Binder design notes on ComN

The target was the post-transcriptional regulator ComN from Bacillus subtilis.

Target sequence: MEKHPADLYKDHVRPFLYSKLEEFKILGYDDVELESLWSYLTDKKWKKKTELSIYELASDILSVKIGEFMNYATVESFKTSNWLGSEEGQEALEELLR

Starting minibinder sequence: SLEEQERMLEALSDFGRRRMRELRARLPDGAIGKRRRVRLLRRLQIEAVEDLKEFANEQEAAARAAQ

In silico complex, binder last:
């Protein structure tokens, strides 16, 4: 089951996803997974997007700012690990969500 | 038609892949600092998207002219 309409175009915009991941790698973030970048786009950037053209999707992918993505990725990492149950995890989550 | 829409999607995808590869080849390897390399990469990315938009417009115009 698809979770977002843009999922149908993921393979068509894959070259732009890889280019963005390379940008992140040059900036020192070489462990970023494509699926994490895609989840950021569908969860945050395209949450209300109704118009889906290949060039608009590519433009949106290439406009992602590393700081905003990393903030999202960090919060999602906390949600998917048992770290959230720890005191350290709760304090970090509260600070990121303020 | 659905077949025409799928062909268009594939053509745009193929163009995007090829263009990104061509532009990426212009990025210097390691001879410049990280900030300059990122700035150039972002400029090439923007150029690729603009080229993709133009290509898409040309494909749409060609399809209309054929009808």
């Amino acid at each position: 089951m698809e979770k977002h309409p843009a999922d149908l175009y993921k393979d068509h915009v894959r070259p732009f996803l890889y280019s963005k991941l390379e940008e992140f790698k040059i900036l020192g973030y070489d462990d970023v997974e494509l699926e994490s970048l895609w989840s950021y786009l569908t969860d945050k950037k395209w949450k209300k997007k109704t118009e889906l053209s290949i060039y608009e999707l590519a433009s949106d992918i290439l406009s992602v700012k590393i700081g905003e993505f990393m903030n999202y990725a960090t919060v999602e990492s906390f949600k998917t690990s048992n770290w959230l149950g720890s005191e350290e995890g709760q304090e970090a989550l509260e600070e990121l969500l303020r | 038609s659905l077949e025409e829409q799928e062909r268009m999607l594939e053509a745009l995808s193929d163009f995007g892949r090829r263009r990104m590869r061509e532009l990426r080849a212009r990025l210097p390897d390691g001879a410049i600092g990280k900030r300059r390399r990122v700035r150039l990469l972002r400029r090439l990315q923007i150029e690729a998207v603009e080229d993709l938009k133009e290509f898409a417009n040309e494909q749409e115009a060609a399809a209309r002219a054929a009808q």

All structures and binding changes here were predicted by computer, and none was measured.

1. With valine in place of Ala56, the binder's predicted affinity fell sharply. Neither residue made steady target contact from this position in helix 2. Over in helix 1, binder Ser13 lost target His12 and binder Arg17 lost target Pro15, despite gains elsewhere. The branched valine, less suited to a helix than alanine, may have disturbed how the helices sat.

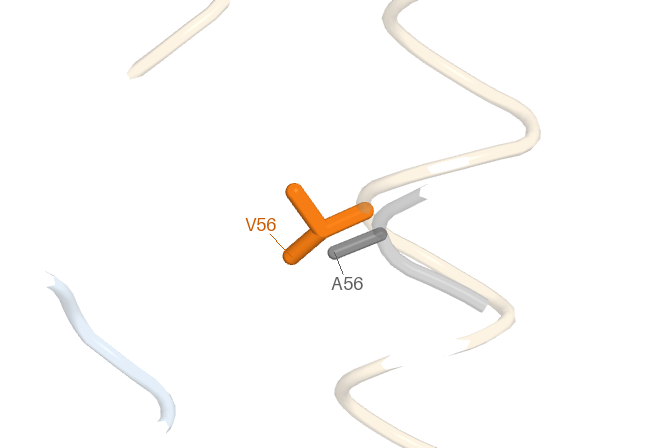
Valine in place of Ala56, with the old side chain gray and the new one orange; target residues, blue in close-ups, were too distant to draw. Each close-up shows one of several predicted models, with close polar atoms joined by dashes; the discussion ignores those that don't recur across predictions.

2. Histidine in place of Arg24, arginine in place of Leu41 and leucine in place of Gln45 amounted to a downgrade in predicted binding. The salt bridge to target Glu22 passed from binder position 24 to Arg41, and both His24 and Arg41 hydrogen-bonded to target Ser19. Leu45 still met target Leu62 but could not make glutamine's hydrogen bonds to Ser19 and Glu23. The new polar contacts apparently did not compensate.

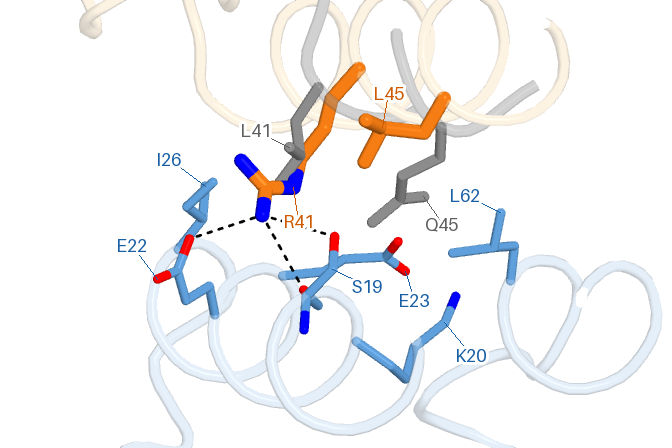
Arginine in place of Leu41 and leucine in place of Gln45, with target Ser19, Glu22, Glu23 and Leu62.

3. Introducing tyrosine in place of Met20, asparagine in place of Arg24 and tyrosine in place of Gln45 greatly decreased predicted affinity. The binder could no longer be placed reliably. In the parent, these residues had engaged target Phe16, Ser19, Glu22, Glu23 and Leu62. The aromatic rings may have been too bulky there, though no swap could be singled out.

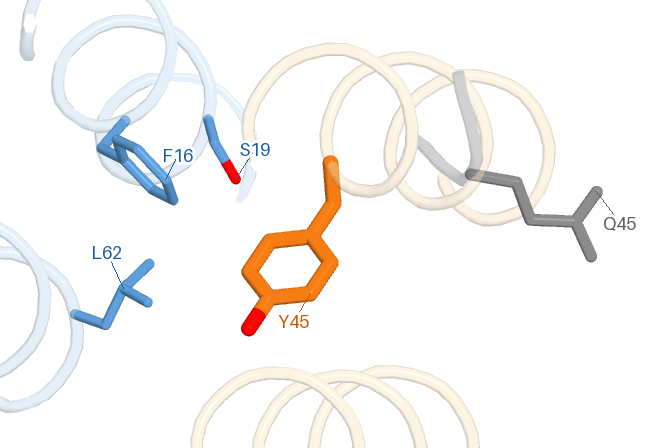
Tyrosine in place of Gln45, with target Phe16, Ser19 and Leu62 and the old binder overlaid on the new pose.

4. With methionine in place of Ser13, modelled affinity dropped steeply. This helix 1 position still touched target His12 but lost its hydrogen bond to that residue's backbone. Binder Gln45 also lost its bond to target Glu23, and binder Leu52 left target Tyr55, suggesting that the longer side chain unsettled distant parts of the interface.

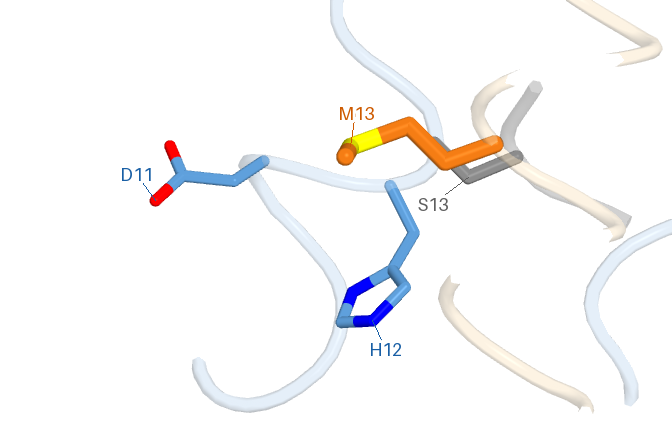
Methionine in place of Ser13, with target Asp11 and His12.

5. Asparagine in place of Arg24 was a downgrade to computed binding. Arginine had reached from helix 1 to form a salt bridge with target Glu22, whereas the short, neutral asparagine only grazed target Ser19. Binder Met20 also lost target Ser19, and binder Leu52 lost target Phe16, so the cost may have involved packing as well as charge.

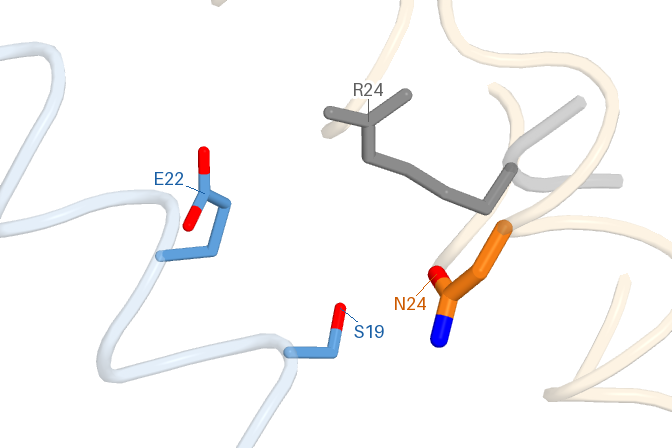
Asparagine in place of Arg24, with target Ser19 and Glu22.

6. Introducing leucine in place of Gln45 on its own severely decreased predicted affinity. Leucine lay against target Phe16 and Leu62, but the hydrogen bonds to Ser19 and Glu23 were gone. The binder shifted, and its Leu9 left target Tyr9, His12 and Ile54 for Tyr55. Glutamine's amide, which both donates and accepts hydrogen bonds, probably held helix 2 in register.

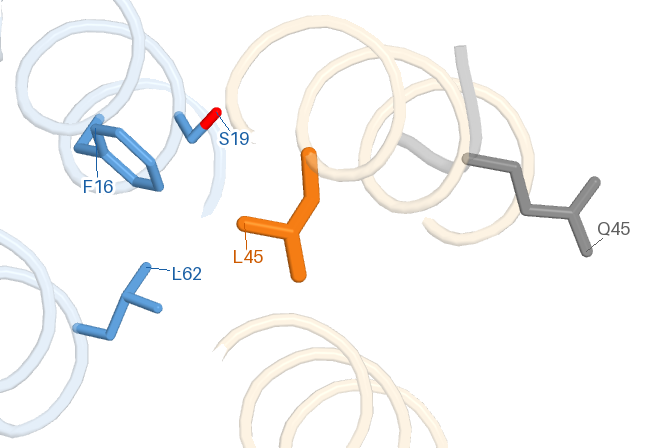
Leucine in place of Gln45, with target Phe16, Ser19 and Leu62 and the old binder overlaid on the new pose.

7. With isoleucine in place of Leu12, leucine in place of Arg24 and glutamate in place of Arg26, predicted affinity stayed about where it was. Binder Ile12 kept target Ile54, and binder position 26 made no steady contact either way. Leu24 gave up the bridge to target Glu22 and rested on Ser19. That packing, with new hydrogen bonds from binder Arg17 to target Asp11 and His12, may have offset the loss. The parent was retained.

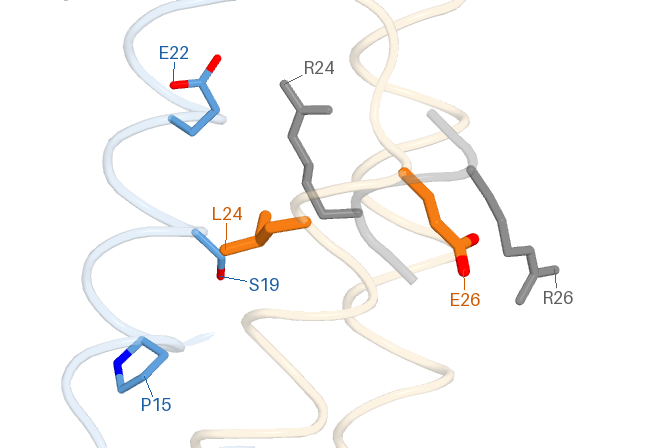
Leucine in place of Arg24 and glutamate in place of Arg26, with target Pro15, Ser19 and Glu22.

8. Isoleucine in place of Lys53 was roughly neutral for modelled binding and was not kept. Both residues leaned from helix 2 onto target Tyr55, suggesting that the ring needed a hydrocarbon surface more than a charge. Binder Ser13 lost its hydrogen bond to target His12 at no evident cost.

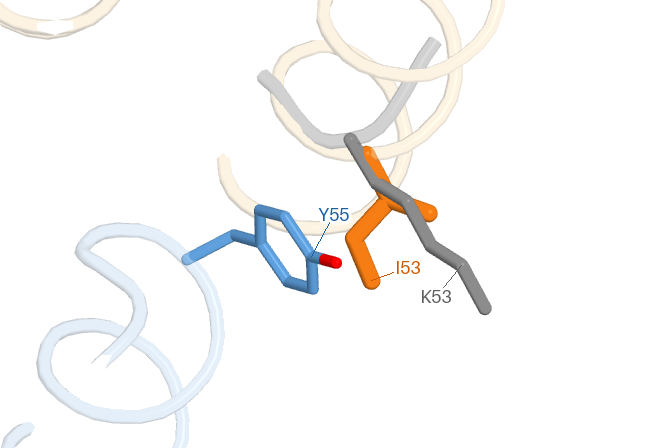
Isoleucine in place of Lys53, with target Tyr55.

9. Introducing alanine in place of Leu9, asparagine in place of Leu41 and glutamate in place of Arg42 greatly decreased computed affinity. The binder moved, and its Ala9 kept target His12 but not Tyr9 or Ile54. Asn41 hydrogen-bonded to target Glu23, while Glu42 lost arginine's salt bridge to it and only brushed target Lys65. Lost packing and a negative charge near an acidic patch were both plausible causes.

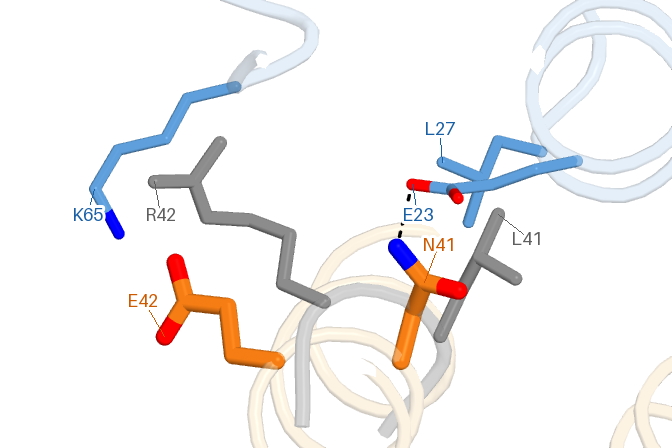
Asparagine in place of Leu41 and glutamate in place of Arg42, with target Glu23, Leu27 and Lys65 and the old binder overlaid on the new pose.

10. With serine in place of Leu41, predicted affinity fell far below the parent's. Leucine had lain along target Glu22 and Glu23 from helix 2. Serine may have been too small to cover that surface, but no dependable bound arrangement emerged to confirm this.

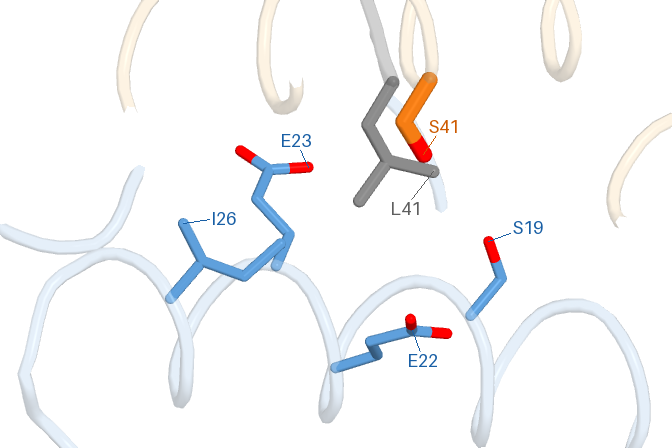
Serine in place of Leu41, with target Ser19, Glu22, Glu23 and Ile26.

11. Leucine in place of Asn57 was a slight upgrade to predicted binding, and this design became the parent. Neither residue touched the target steadily, so contacts did not explain the gain. Leucine's stronger helical preference may have steadied helix 2.

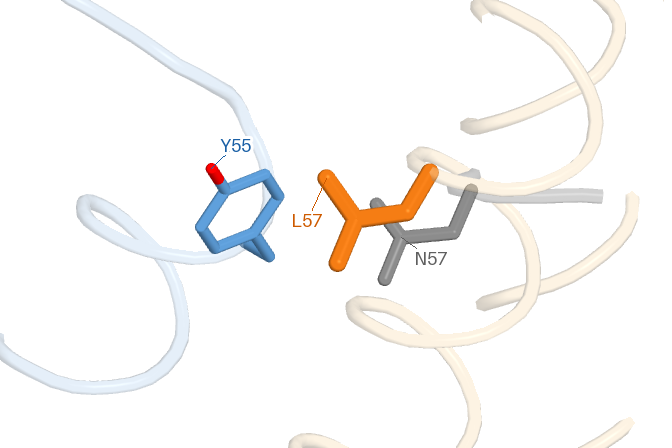
Leucine in place of Asn57, with target Tyr55.

12. Introducing valine in place of Leu44 increased modelled affinity, and the swap was carried forward with Leu57. This helix 2 position had no stable target contact before or after. Binder Leu12 picked up packing against target Ile54, but the starting design had shown that too, leaving the cause unclear.

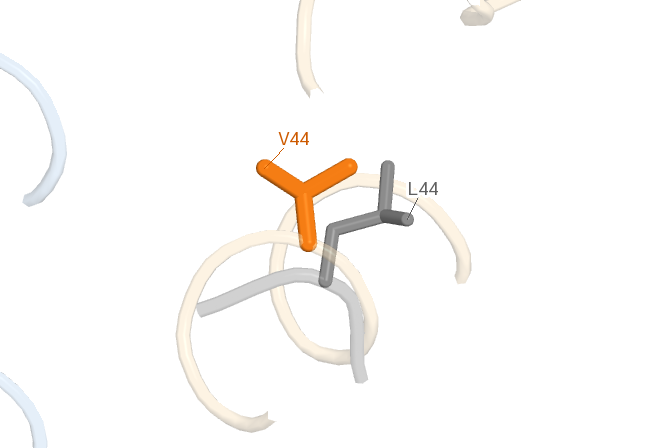
Valine in place of Leu44, with no target residue near enough to draw.

13. With glycine in place of Ser13, serine in place of Gly16 and glutamate in place of Ala62, computed affinity hardly moved, and the parent stood. Binder Gly13 only skimmed target His12, Ser16 made fuller contact with target Phe16, and Glu62 stayed out of the interface. Binder Leu9 traded target Ile54 for Leu8 and hydrogen-bonded through its backbone to target His12. Gains and losses seemed to cancel.

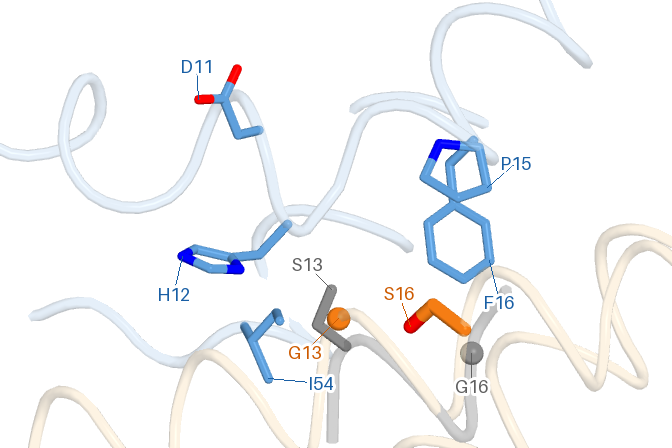
Glycine in place of Ser13 and serine in place of Gly16, with target His12, Pro15, Phe16 and Ile54.

14. Serine in place of Gly16, glutamine in place of Glu47 and valine in place of Ala56 together downgraded predicted binding. Binder Ser16 again met target Phe16, and Gln47 made no steady contact. Val56 touched target Tyr55, as alanine did in this parent. However, binder Leu9, Arg17 and Val49 lost target Ile54, Pro15 and Ser59, respectively. Round 1 made valine the likeliest cause.

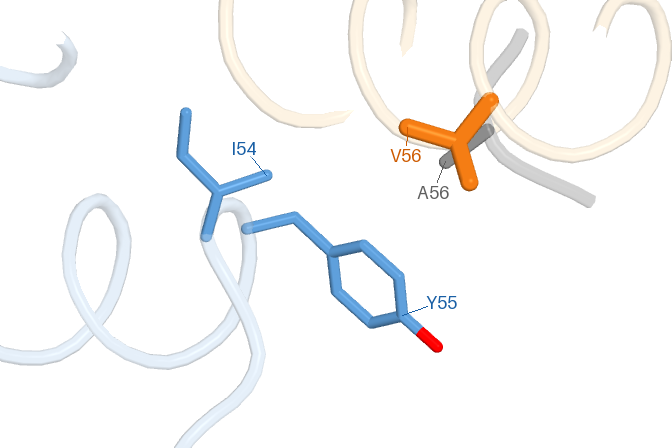
Valine in place of Ala56, with target Ile54 and Tyr55.

15. Introducing glycine in place of both Leu12 and Ser13, and arginine in place of Glu50, slightly increased predicted affinity, and all three swaps entered the parent. The glycines made only glancing contact around target His12 and Ile54, and Arg50 had no steady target partner. Binder Leu52 gained target Ile54, and binder Leu57 gained target Tyr55. Trimming helix 1 may have let helix 2 settle closer, though the swaps were not separated.

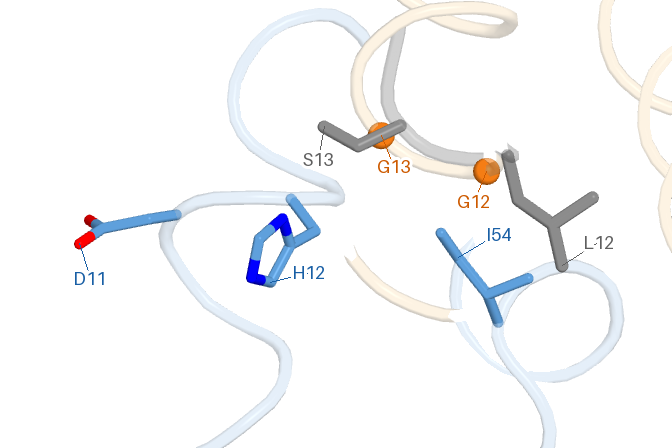
Glycine in place of both Leu12 and Ser13, with target Asp11, His12 and Ile54.

16. With asparagine in place of Leu41, modelled affinity stayed about level, and the swap was not kept. Asn41 touched target Ile26 instead of Glu22 and Glu23, and binder Arg24 and Arg42 lost their salt bridges. New packing by binder Glu10, Lys34 and Ala48 on target His12, Leu27 and Phe16, respectively, may have compensated. In this parent, at least, position 41 did not have to be hydrophobic.

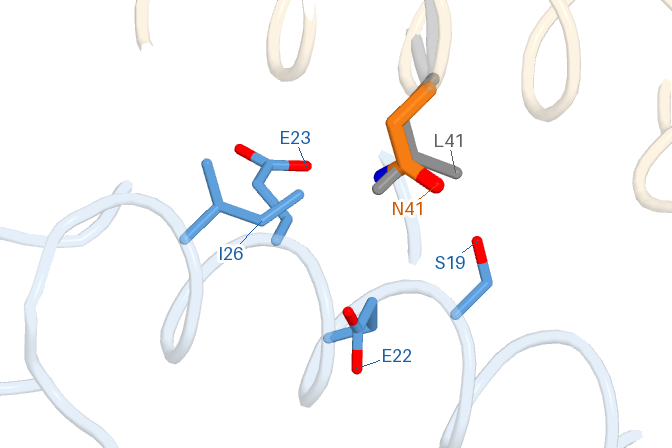
Asparagine in place of Leu41, with target Ser19, Glu22, Glu23 and Ile26.

17. Alanine in place of Leu9, leucine in place of Gly12 and asparagine in place of Met20 were a large downgrade to computed binding. The binder's placement became uncertain. Its Leu9 had covered target Leu8, Tyr9 and His12, and its Met20 had covered Pro15, Phe16 and Ser19. Since earlier parents had accommodated Leu12, shrinking those hydrophobic side chains was the more probable cause.

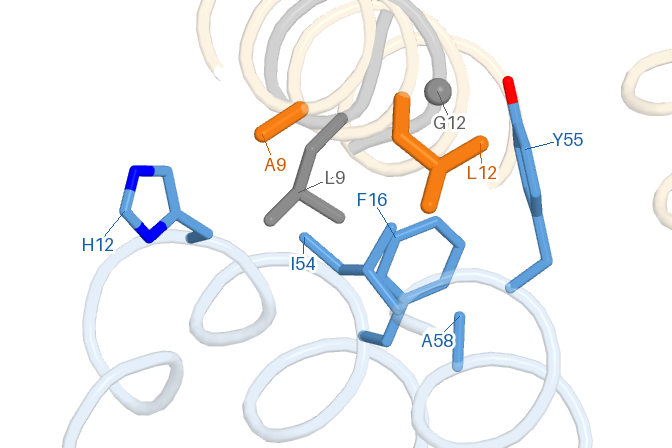
Alanine in place of Leu9 and leucine in place of Gly12, with target His12, Phe16, Ile54 and Tyr55 and the old binder overlaid on the new pose.

18. Introducing leucine in place of Arg24, asparagine in place of Leu41 and histidine in place of Lys53 sharply decreased predicted affinity. The binder docked differently: its Leu24 had no steady contact, Asn41 hydrogen-bonded to target Ser19, and His53 scarcely reached target Tyr55. Leu24 and Asn41 had been tolerated in separate rounds, so either their combination or the histidine may have been responsible.

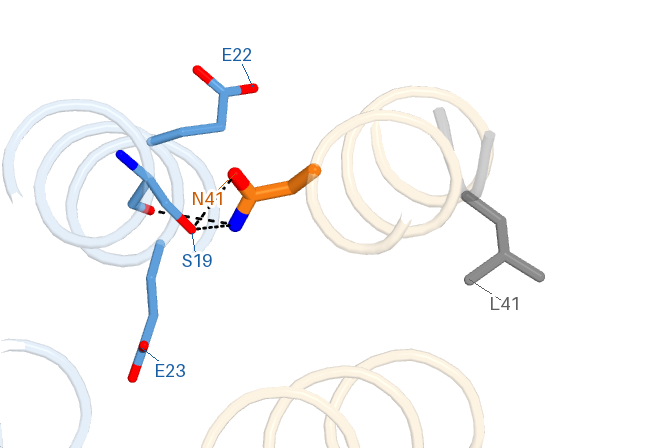
Asparagine in place of Leu41, with target Ser19, Glu22 and Glu23 and the old binder overlaid on the new pose.

The best design came from round 15 and carried Gly12, Gly13, Val44, Arg50 and Leu57. Its interface was modelled with confidence, and its predicted binding was far better than that of the start.

Final sequence: SLEEQERMLEAGGDFGRRRMRELRARLPDGAIGKRRRVRLLRRVQIEAVRDLKEFALEQEAAARAAQ

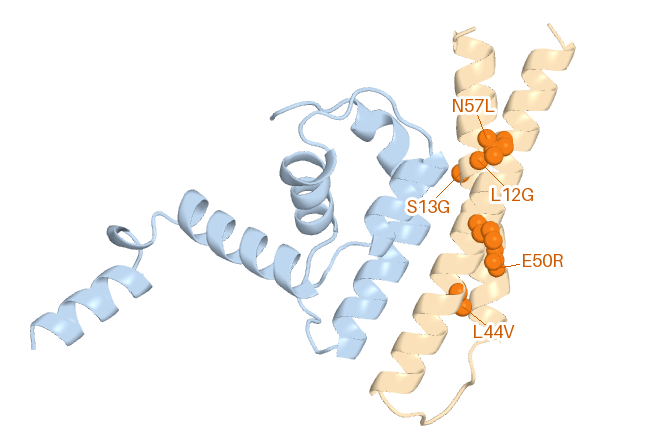
The final complex, with the target pale blue, the binder pale orange and side chains that differ from the start as orange spheres.

The predictions favored a hydrogen-bonding glutamine at binder position 45, facing target Ser19 and Glu23, amid broad hydrophobic packing. On binder helix 1, Leu9 covered target Leu8, Tyr9 and His12, and Met20 covered Pro15 and Phe16. On helix 2, Val38 met target Ile26 and Leu27, while Val49 and Leu52 together spanned target Phe16, Ile54, Tyr55 and Leu62, although these three binder residues were never varied. Target Tyr55 accepted either lysine or isoleucine at binder position 53.

Binder Arg24 and Arg42 complemented the acidic target Glu22 and Glu23, with Leu41 packed alongside, though the salt bridges appeared replaceable when other contacts formed. Small residues suited binder positions 13 and 56. The predictions disfavored Met13, Asn24, Ser41, Leu45 and Val56 as single swaps, along with the combinations that removed Leu9 or Met20. The predicted gains came from keeping the central contacts and adjusting positions at or beyond the edge of the interface.